The surface this nanobody covers is a stretch of beta strands, with exposed valines in the middle and charged side chains around them, bordered by loops and a bit of helix. It belongs to a carboxypeptidase regulatory-like domain-containing protein from Oxalobacteraceae. Every structure and binding effect we discuss is computed, and none has been measured.

Here is the target: MQIPVAGAAPSEVTSGQATYISGGVGSDEAAEMKSMASRYALEVVSVVKTEPREEYTADFRILIRDKTGKTVVDAVSEGPFFLANLPDGSYQVEAIQNDLRKLQRVLIKKGTHQRLVFVWPR

And here is the starting binder: QVQLAETGGGLVQPGGARTLSCAASESISNMVHVGWYRQAPGKPRELVAEIFSKGLIDYGDSLKGRFTISRDNAANTVNLQMNNLAPEDTALYYCNAVVDPDGNYRDYWGQGTQVTVSS

This is the structural model for those sequences.
């Protein structure tokens, strides 16, 4: 069981063949997540429609399923940025916030980087 | 289907400036976000800038404040102003638009416009 230490940098989690890290609450952590993004095959960014403009938002759930429908990631993001490495293949990325579900598909290939943005109503 | 057309590419001297324009076949105010990516030979495609429907802007990590994205709703374009260009900015620049008609996102890409910064 992992218990994050308050005020510590985000920690990478391993789940089967997937690894992921999330965070970006506050300007220093956001800059760190952005600088790390190119090391991961998948970057997921979460945004909420507020007035007068959108803002980054945390506490969304990410479900990543492979082409057979098997869930390979099921996590609650600890910040607006979620970064993952996954084996090559096609995936469905489902994001959930406040009972709303949104879906994007992505192809993971060695040497590429996929960036997905989910935008939520307020 | 959304069609995207990039213009403004070409050859530029180091230190120079250039504006790229992306014209969309549907109203950009109805899109989740519209933005610019670039891809240099042998490198992965990377975010340059994107603008969301209510005006949030996100810039790629290594652009050092040299690039500005803007939206012109009257012209239905998303424009990228690039200043102080350097050889590392040489790339094929793509317009990307994302729509969310039903929670199942769809994305569209233009064919790209080449920007070449010669030394």

Numbering runs sequentially along each chain, without an antibody scheme. Changes are always in the binder, and each mutant is built on and compared with the best design so far, the incumbent.

We begin with G55S+Y105F. G55, in CDR2, makes a backbone hydrogen bond to target E54. Y105, in CDR3, lies against target K102, Q104 and F118 and hydrogen-bonds to the backbones of target L103 and V119. The mutant ranks far worse, with no reliable pose. Serine may strain a turn suited to glycine, and phenylalanine lacks tyrosine's hydroxyl, but we cannot separate the two.

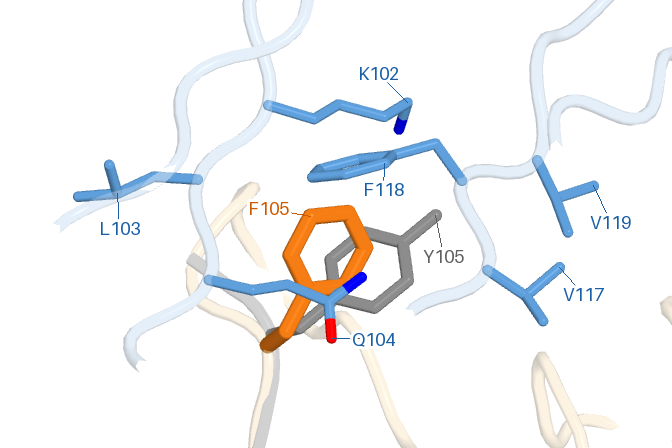
Y105F with target K102, Q104, F118 and V119; in these close-ups the old side chain is gray, the new one orange and the target blue. Each close-up shows one of several predicted models, with close polar atoms joined by dashes; the discussion ignores those that don't recur across predictions.

Next is F52E+N104K. F52, in CDR2, rests on target V47, E54, V117 and V119, while N104, in CDR3, only grazes target L103. This pair is predicted to weaken binding greatly, and the complex cannot be placed with confidence. A carboxylate among valines and beside another glutamate is the likely trouble, though the lysine may contribute.

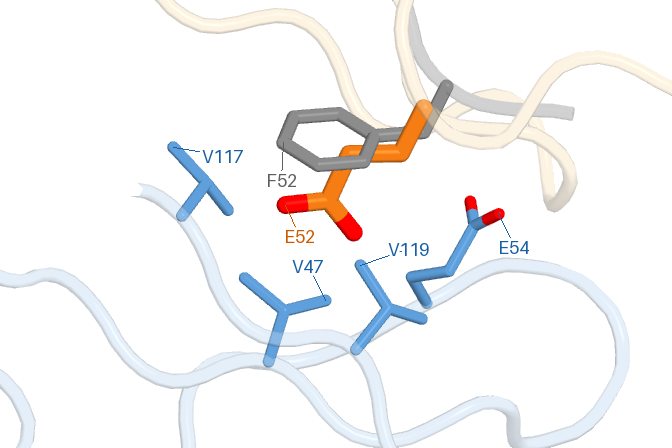
F52E with target V47, E54, V117 and V119.

L56I+Y105D replaces the CDR3 tyrosine along with a CDR2 leucine that sits against target V47, E54 and Y56. The calculation strongly disfavors it and offers no dependable pose. Isoleucine branches closer to the backbone, and aspartate gives up an aromatic ring; this mutant alone cannot tell us which matters.

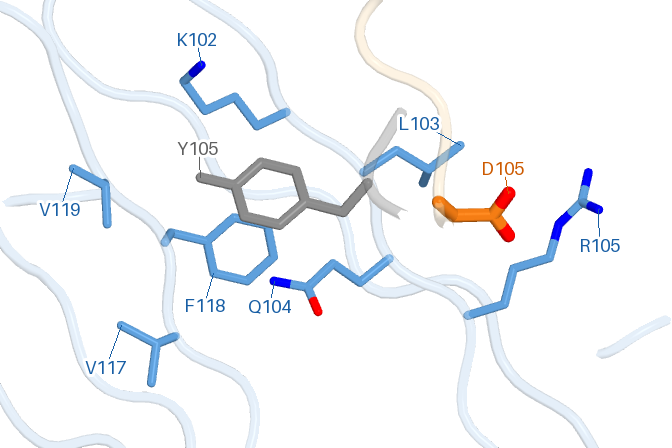
Y105D with target K102, L103, Q104 and F118.

In D100I+N104R, CDR3 gives up the aspartate that forms a salt bridge with target K102, and the lightly engaged N104 becomes arginine. We get a much poorer predicted binder, without a trustworthy pose. Removing a negative charge and adding a positive one near a target lysine may be the cause.

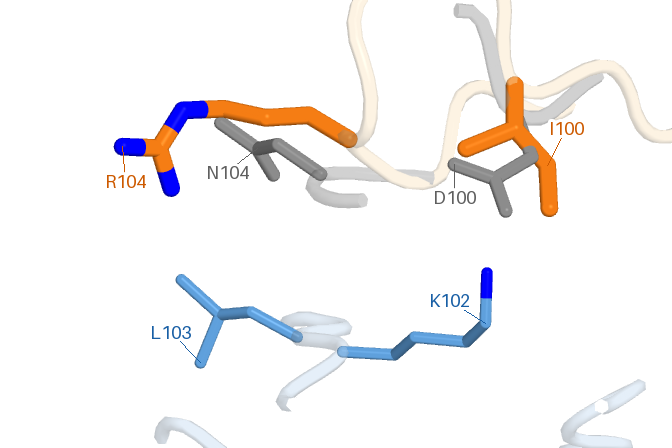
D100I+N104R with target K102 and L103.

L56M+Y105D revisits the leucine on target V47, E54 and Y56, and the tyrosine on target K102, Q104 and F118. The modelled interaction gets stronger, and this becomes the incumbent. M56 keeps the leucine's contacts and reaches target E55 too. D105 only skims the target, and CDR3 loses the D100 salt bridge and a backbone bond from G103. Meanwhile the framework engages: binder Y37 with target R115, P44 with target T112 and D61 with target K34. Since L56I+Y105D differs only at position 56, methionine clearly outdoes isoleucine here, perhaps because its flexible, unbranched chain fits better.

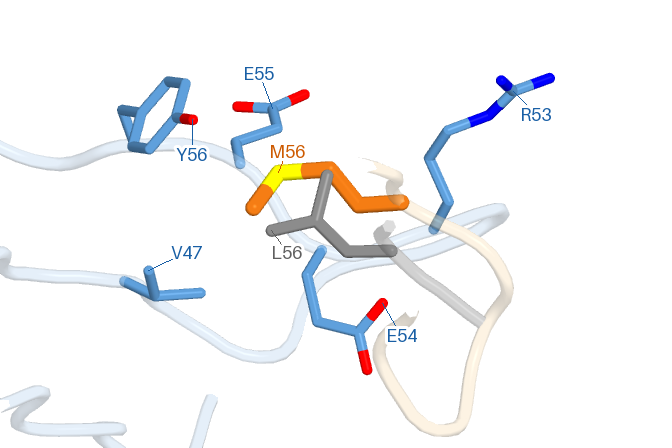
L56M with target V47, E54, E55 and Y56.

Now consider V32E+K54L. V32, in CDR1, touches target V119. K54, in CDR2, forms a salt bridge with target E51 and lies along target R53 and E54. The mutant ranks better, and we carry both changes forward. E32 pairs with target K49, while L54 gives up the salt bridge, keeps the backbone bond to target E54 and packs against target K49, R53 and E54. Both plausibly suit that target lysine, one meeting its charge and the other its hydrocarbon stem.

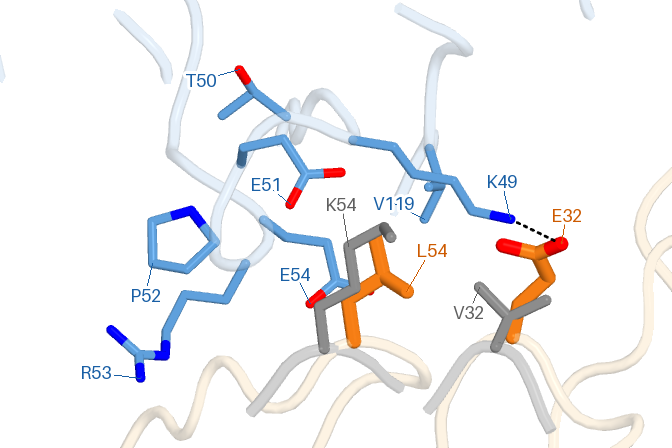
V32E+K54L with target K49, E51, R53, E54 and V119.

G55F+D58T+N104P alters the glycine bonded to target E54, an asparagine now without a steady partner, and CDR2's D58, which forms salt bridges with target K34 and R115 and a hydrogen bond with target Y56. It is strongly disfavored by the calculation, and no credible pose emerges. Lost charge pairing or distortion of either loop could be responsible.

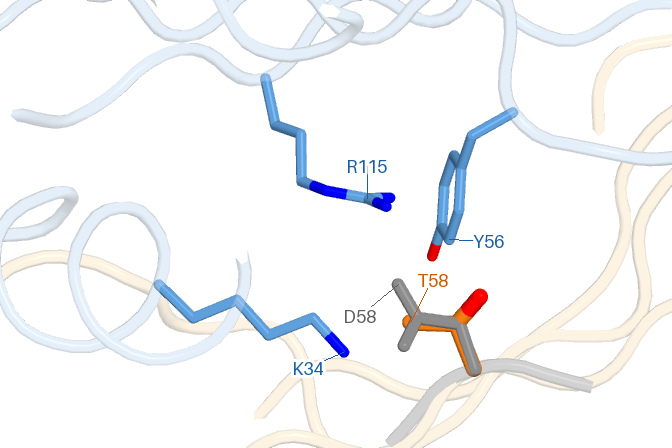
D58T with target K34, Y56 and R115.

M56R+D107N replaces the methionine on target V47, E54, E55 and Y56, plus a CDR3 aspartate with no lasting contact. The ranking is essentially unchanged, so the incumbent stays. R56 leaves target V47 and E55 but adds contact with target R53 and a further bond to the backbone of target E54. N107 hydrogen-bonds to target Q104, and binder D105 pairs with target K102, but binder D58 loses both salt bridges. Gains and losses appear to cancel.

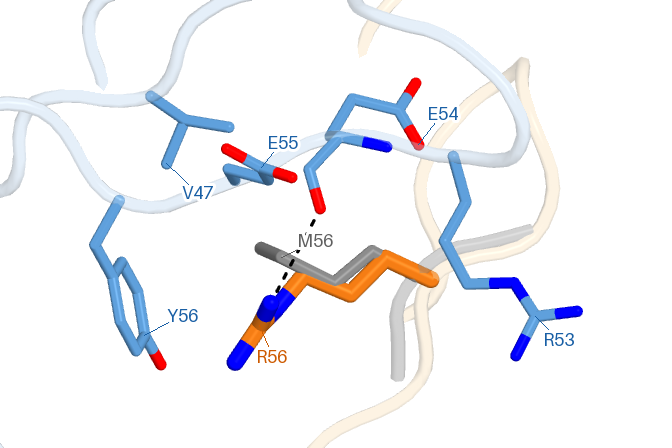
M56R with target V47, R53, E54, E55 and Y56.

With H33Q+G103S, we change a CDR1 histidine resting on target V117 and a CDR3 glycine that brushes target K102. The modelled interaction is about as strong as before, and neither change is kept. Q33 still covers the valine and S103 finds no steady partner, so both appear tolerated.

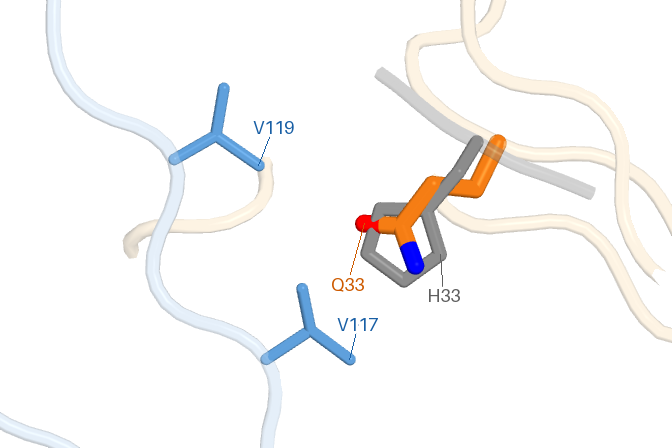
H33Q with target V117 and V119.

Then comes S53K+V98I+R106Y. S53, in CDR2, hydrogen-bonds to target E54 through both backbone and side chain; V98 and R106, in CDR3, have no consistent contacts. This is a better predicted binder and takes over as incumbent. I98 reaches target V117, while Y106 stays unengaged. K53 keeps only the backbone bond and sits near the like charge of target K49. Binder E50 gains a hydrogen bond to target Y56 and CDR3 engages target K102, although binder D58 loses its bridge to target R115. The added hydrophobic contact may help, but no single change can claim the credit.

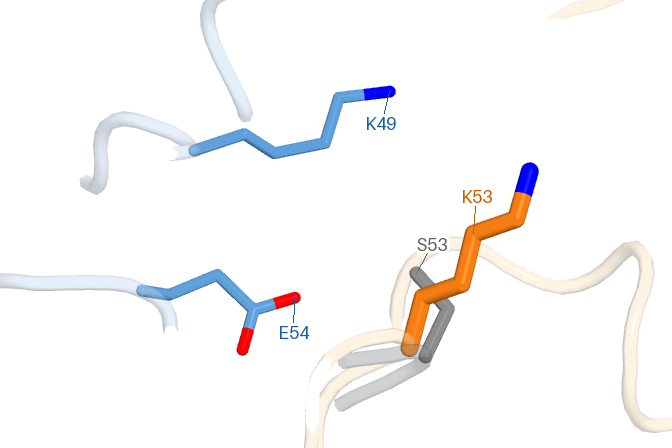
S53K with target K49 and E54.

D58L+G103W replaces the aspartate bonded to target K34 and Y56, and the glycine whose backbone now bonds to target K102. The modelled interaction gets much weaker, and the binder shifts. L58 merely leans on target Y56, W103 hardly reaches target R101 and K102, and binder E50, I98 and D105 each lose a contact. Greasy bulk seems a poor substitute for these polar links.

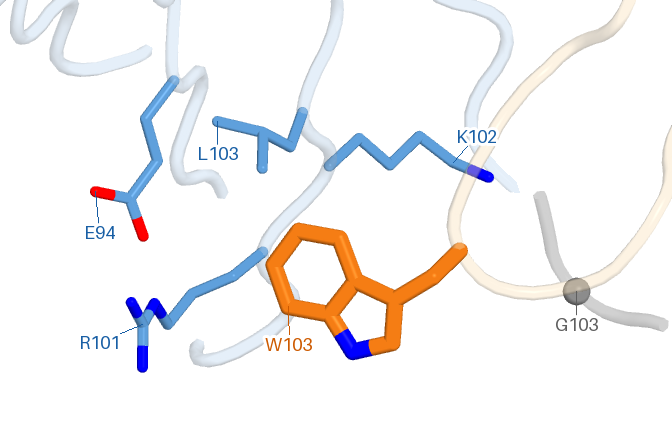
G103W with target R101, K102 and L103.

F52H+L54I changes the ring on target V47, V117 and V119 and the leucine along target K49, R53 and E54. It ranks far worse, leaving the pose uncertain. Like glutamate earlier, histidine may be too polar for the valines, though branching at binder position 54 could also hurt.

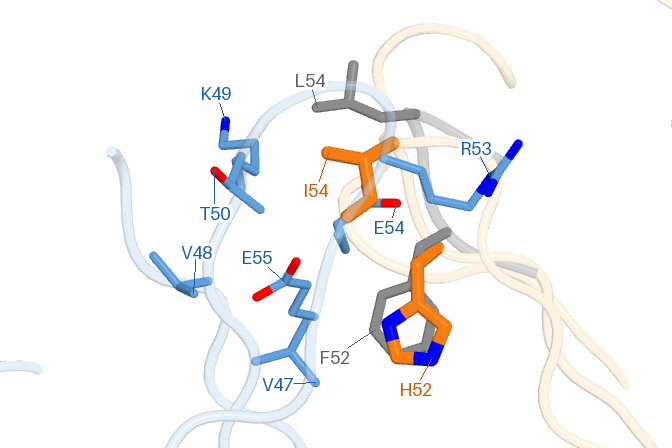
F52H+L54I with target V47, K49, R53 and E54.

In E50W+G55R+N104W, CDR2's E50 starts with a salt bridge to target R115 and a hydrogen bond to target Y56. G55 bonds to target E54, and N104 skims target R101 to L103. The combination is predicted to weaken binding sharply. W50 packs against target V45, R115 and V117, R55 keeps the backbone bond, and W104 touches target L103. But the salt bridge is gone, as are the binder's Y37 hydrogen bond and I98 contact, which the new packing apparently cannot repay.

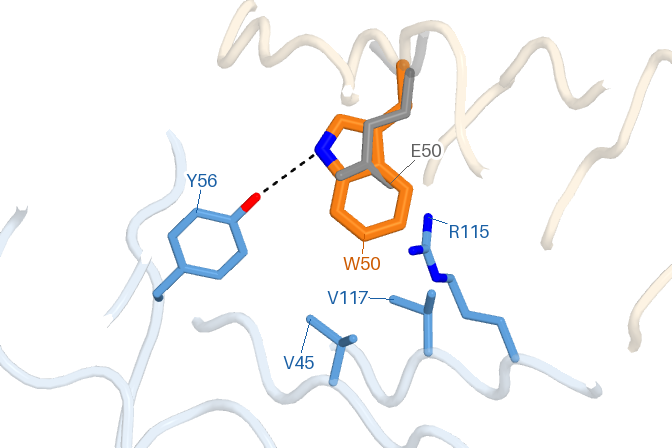
E50W with target V45, Y56, R115 and V117.

E50R+Y59G reverses the charge paired with target R115 and removes a CDR2 tyrosine that only brushes target K34. The result is a far poorer predicted binder. R50 faces the like charge of target R115, binder Y37 loses that arginine, and binder D58 loses target K34. Repulsion is the natural explanation, although G59 may also loosen the backbone.

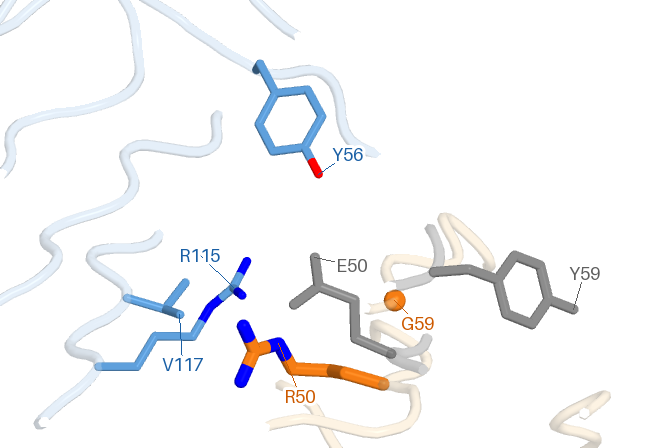
E50R+Y59G with target Y56, R115 and V117.

L54D+N104Q alters the leucine along target K49, R53 and E54, and the asparagine loosely touching target R101 to L103. The calculation disfavors it heavily. D54 loses the packing on target K49 and R53 and puts a negative charge beside target E54, while Q104 hardly engages. That points to the aspartate, without proving it.

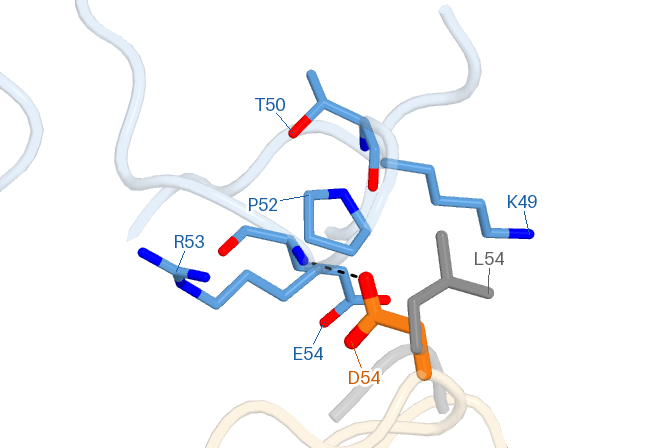
L54D with target K49, R53 and E54.

The best design overall is therefore the incumbent carrying V32E+S53K+K54L+L56M+V98I+Y105D+R106Y. It ranks far better than the start, with a confidently predicted interface. In this model, binder D100 and D105 both form salt bridges with target K102.

Its sequence is: QVQLAETGGGLVQPGGARTLSCAASESISNMEHVGWYRQAPGKPRELVAEIFKLGMIDYGDSLKGRFTISRDNAANTVNLQMNNLAPEDTALYYCNAIVDPDGNDYDYWGQGTQVTVSS

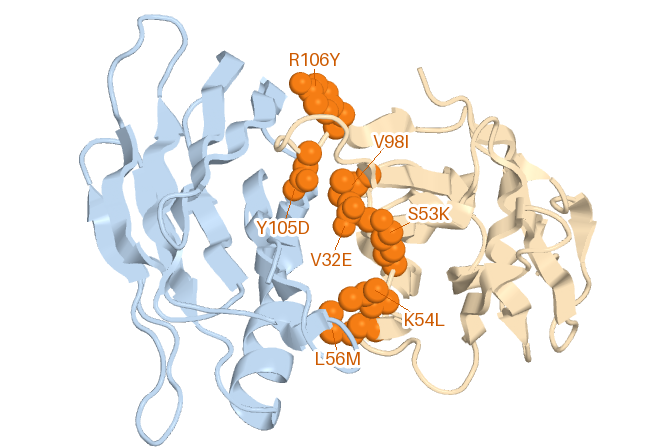
The final complex, with the target pale blue, the binder pale orange and the side chains that differ from the start as orange spheres.

So what does this target want? The predictions favor a hydrophobic center, with binder F52 over target V47, V117 and V119, and binder I98 and H33 (or glutamine) on target V117. They favor binder positions 53 to 56 holding target E54 through backbone bonds, with leucine at 54, glycine at 55 and a long, flexible side chain, methionine or arginine, at 56. Around this center they favor acids facing the target's bases: binder E32 at target K49, E50 at target R115, D58 at target K34, and D100 and D105 at target K102. Framework Y37 and L47 also cover target R115.

The calculation disfavors isoleucine at binder position 56. It also disfavors mutants with a polar residue at 52, aspartate or isoleucine at 54, a replacement for glycine at 55, or no acid at 50 or 58. Those changes always came with others, so treat them as things to avoid rather than as isolated causes.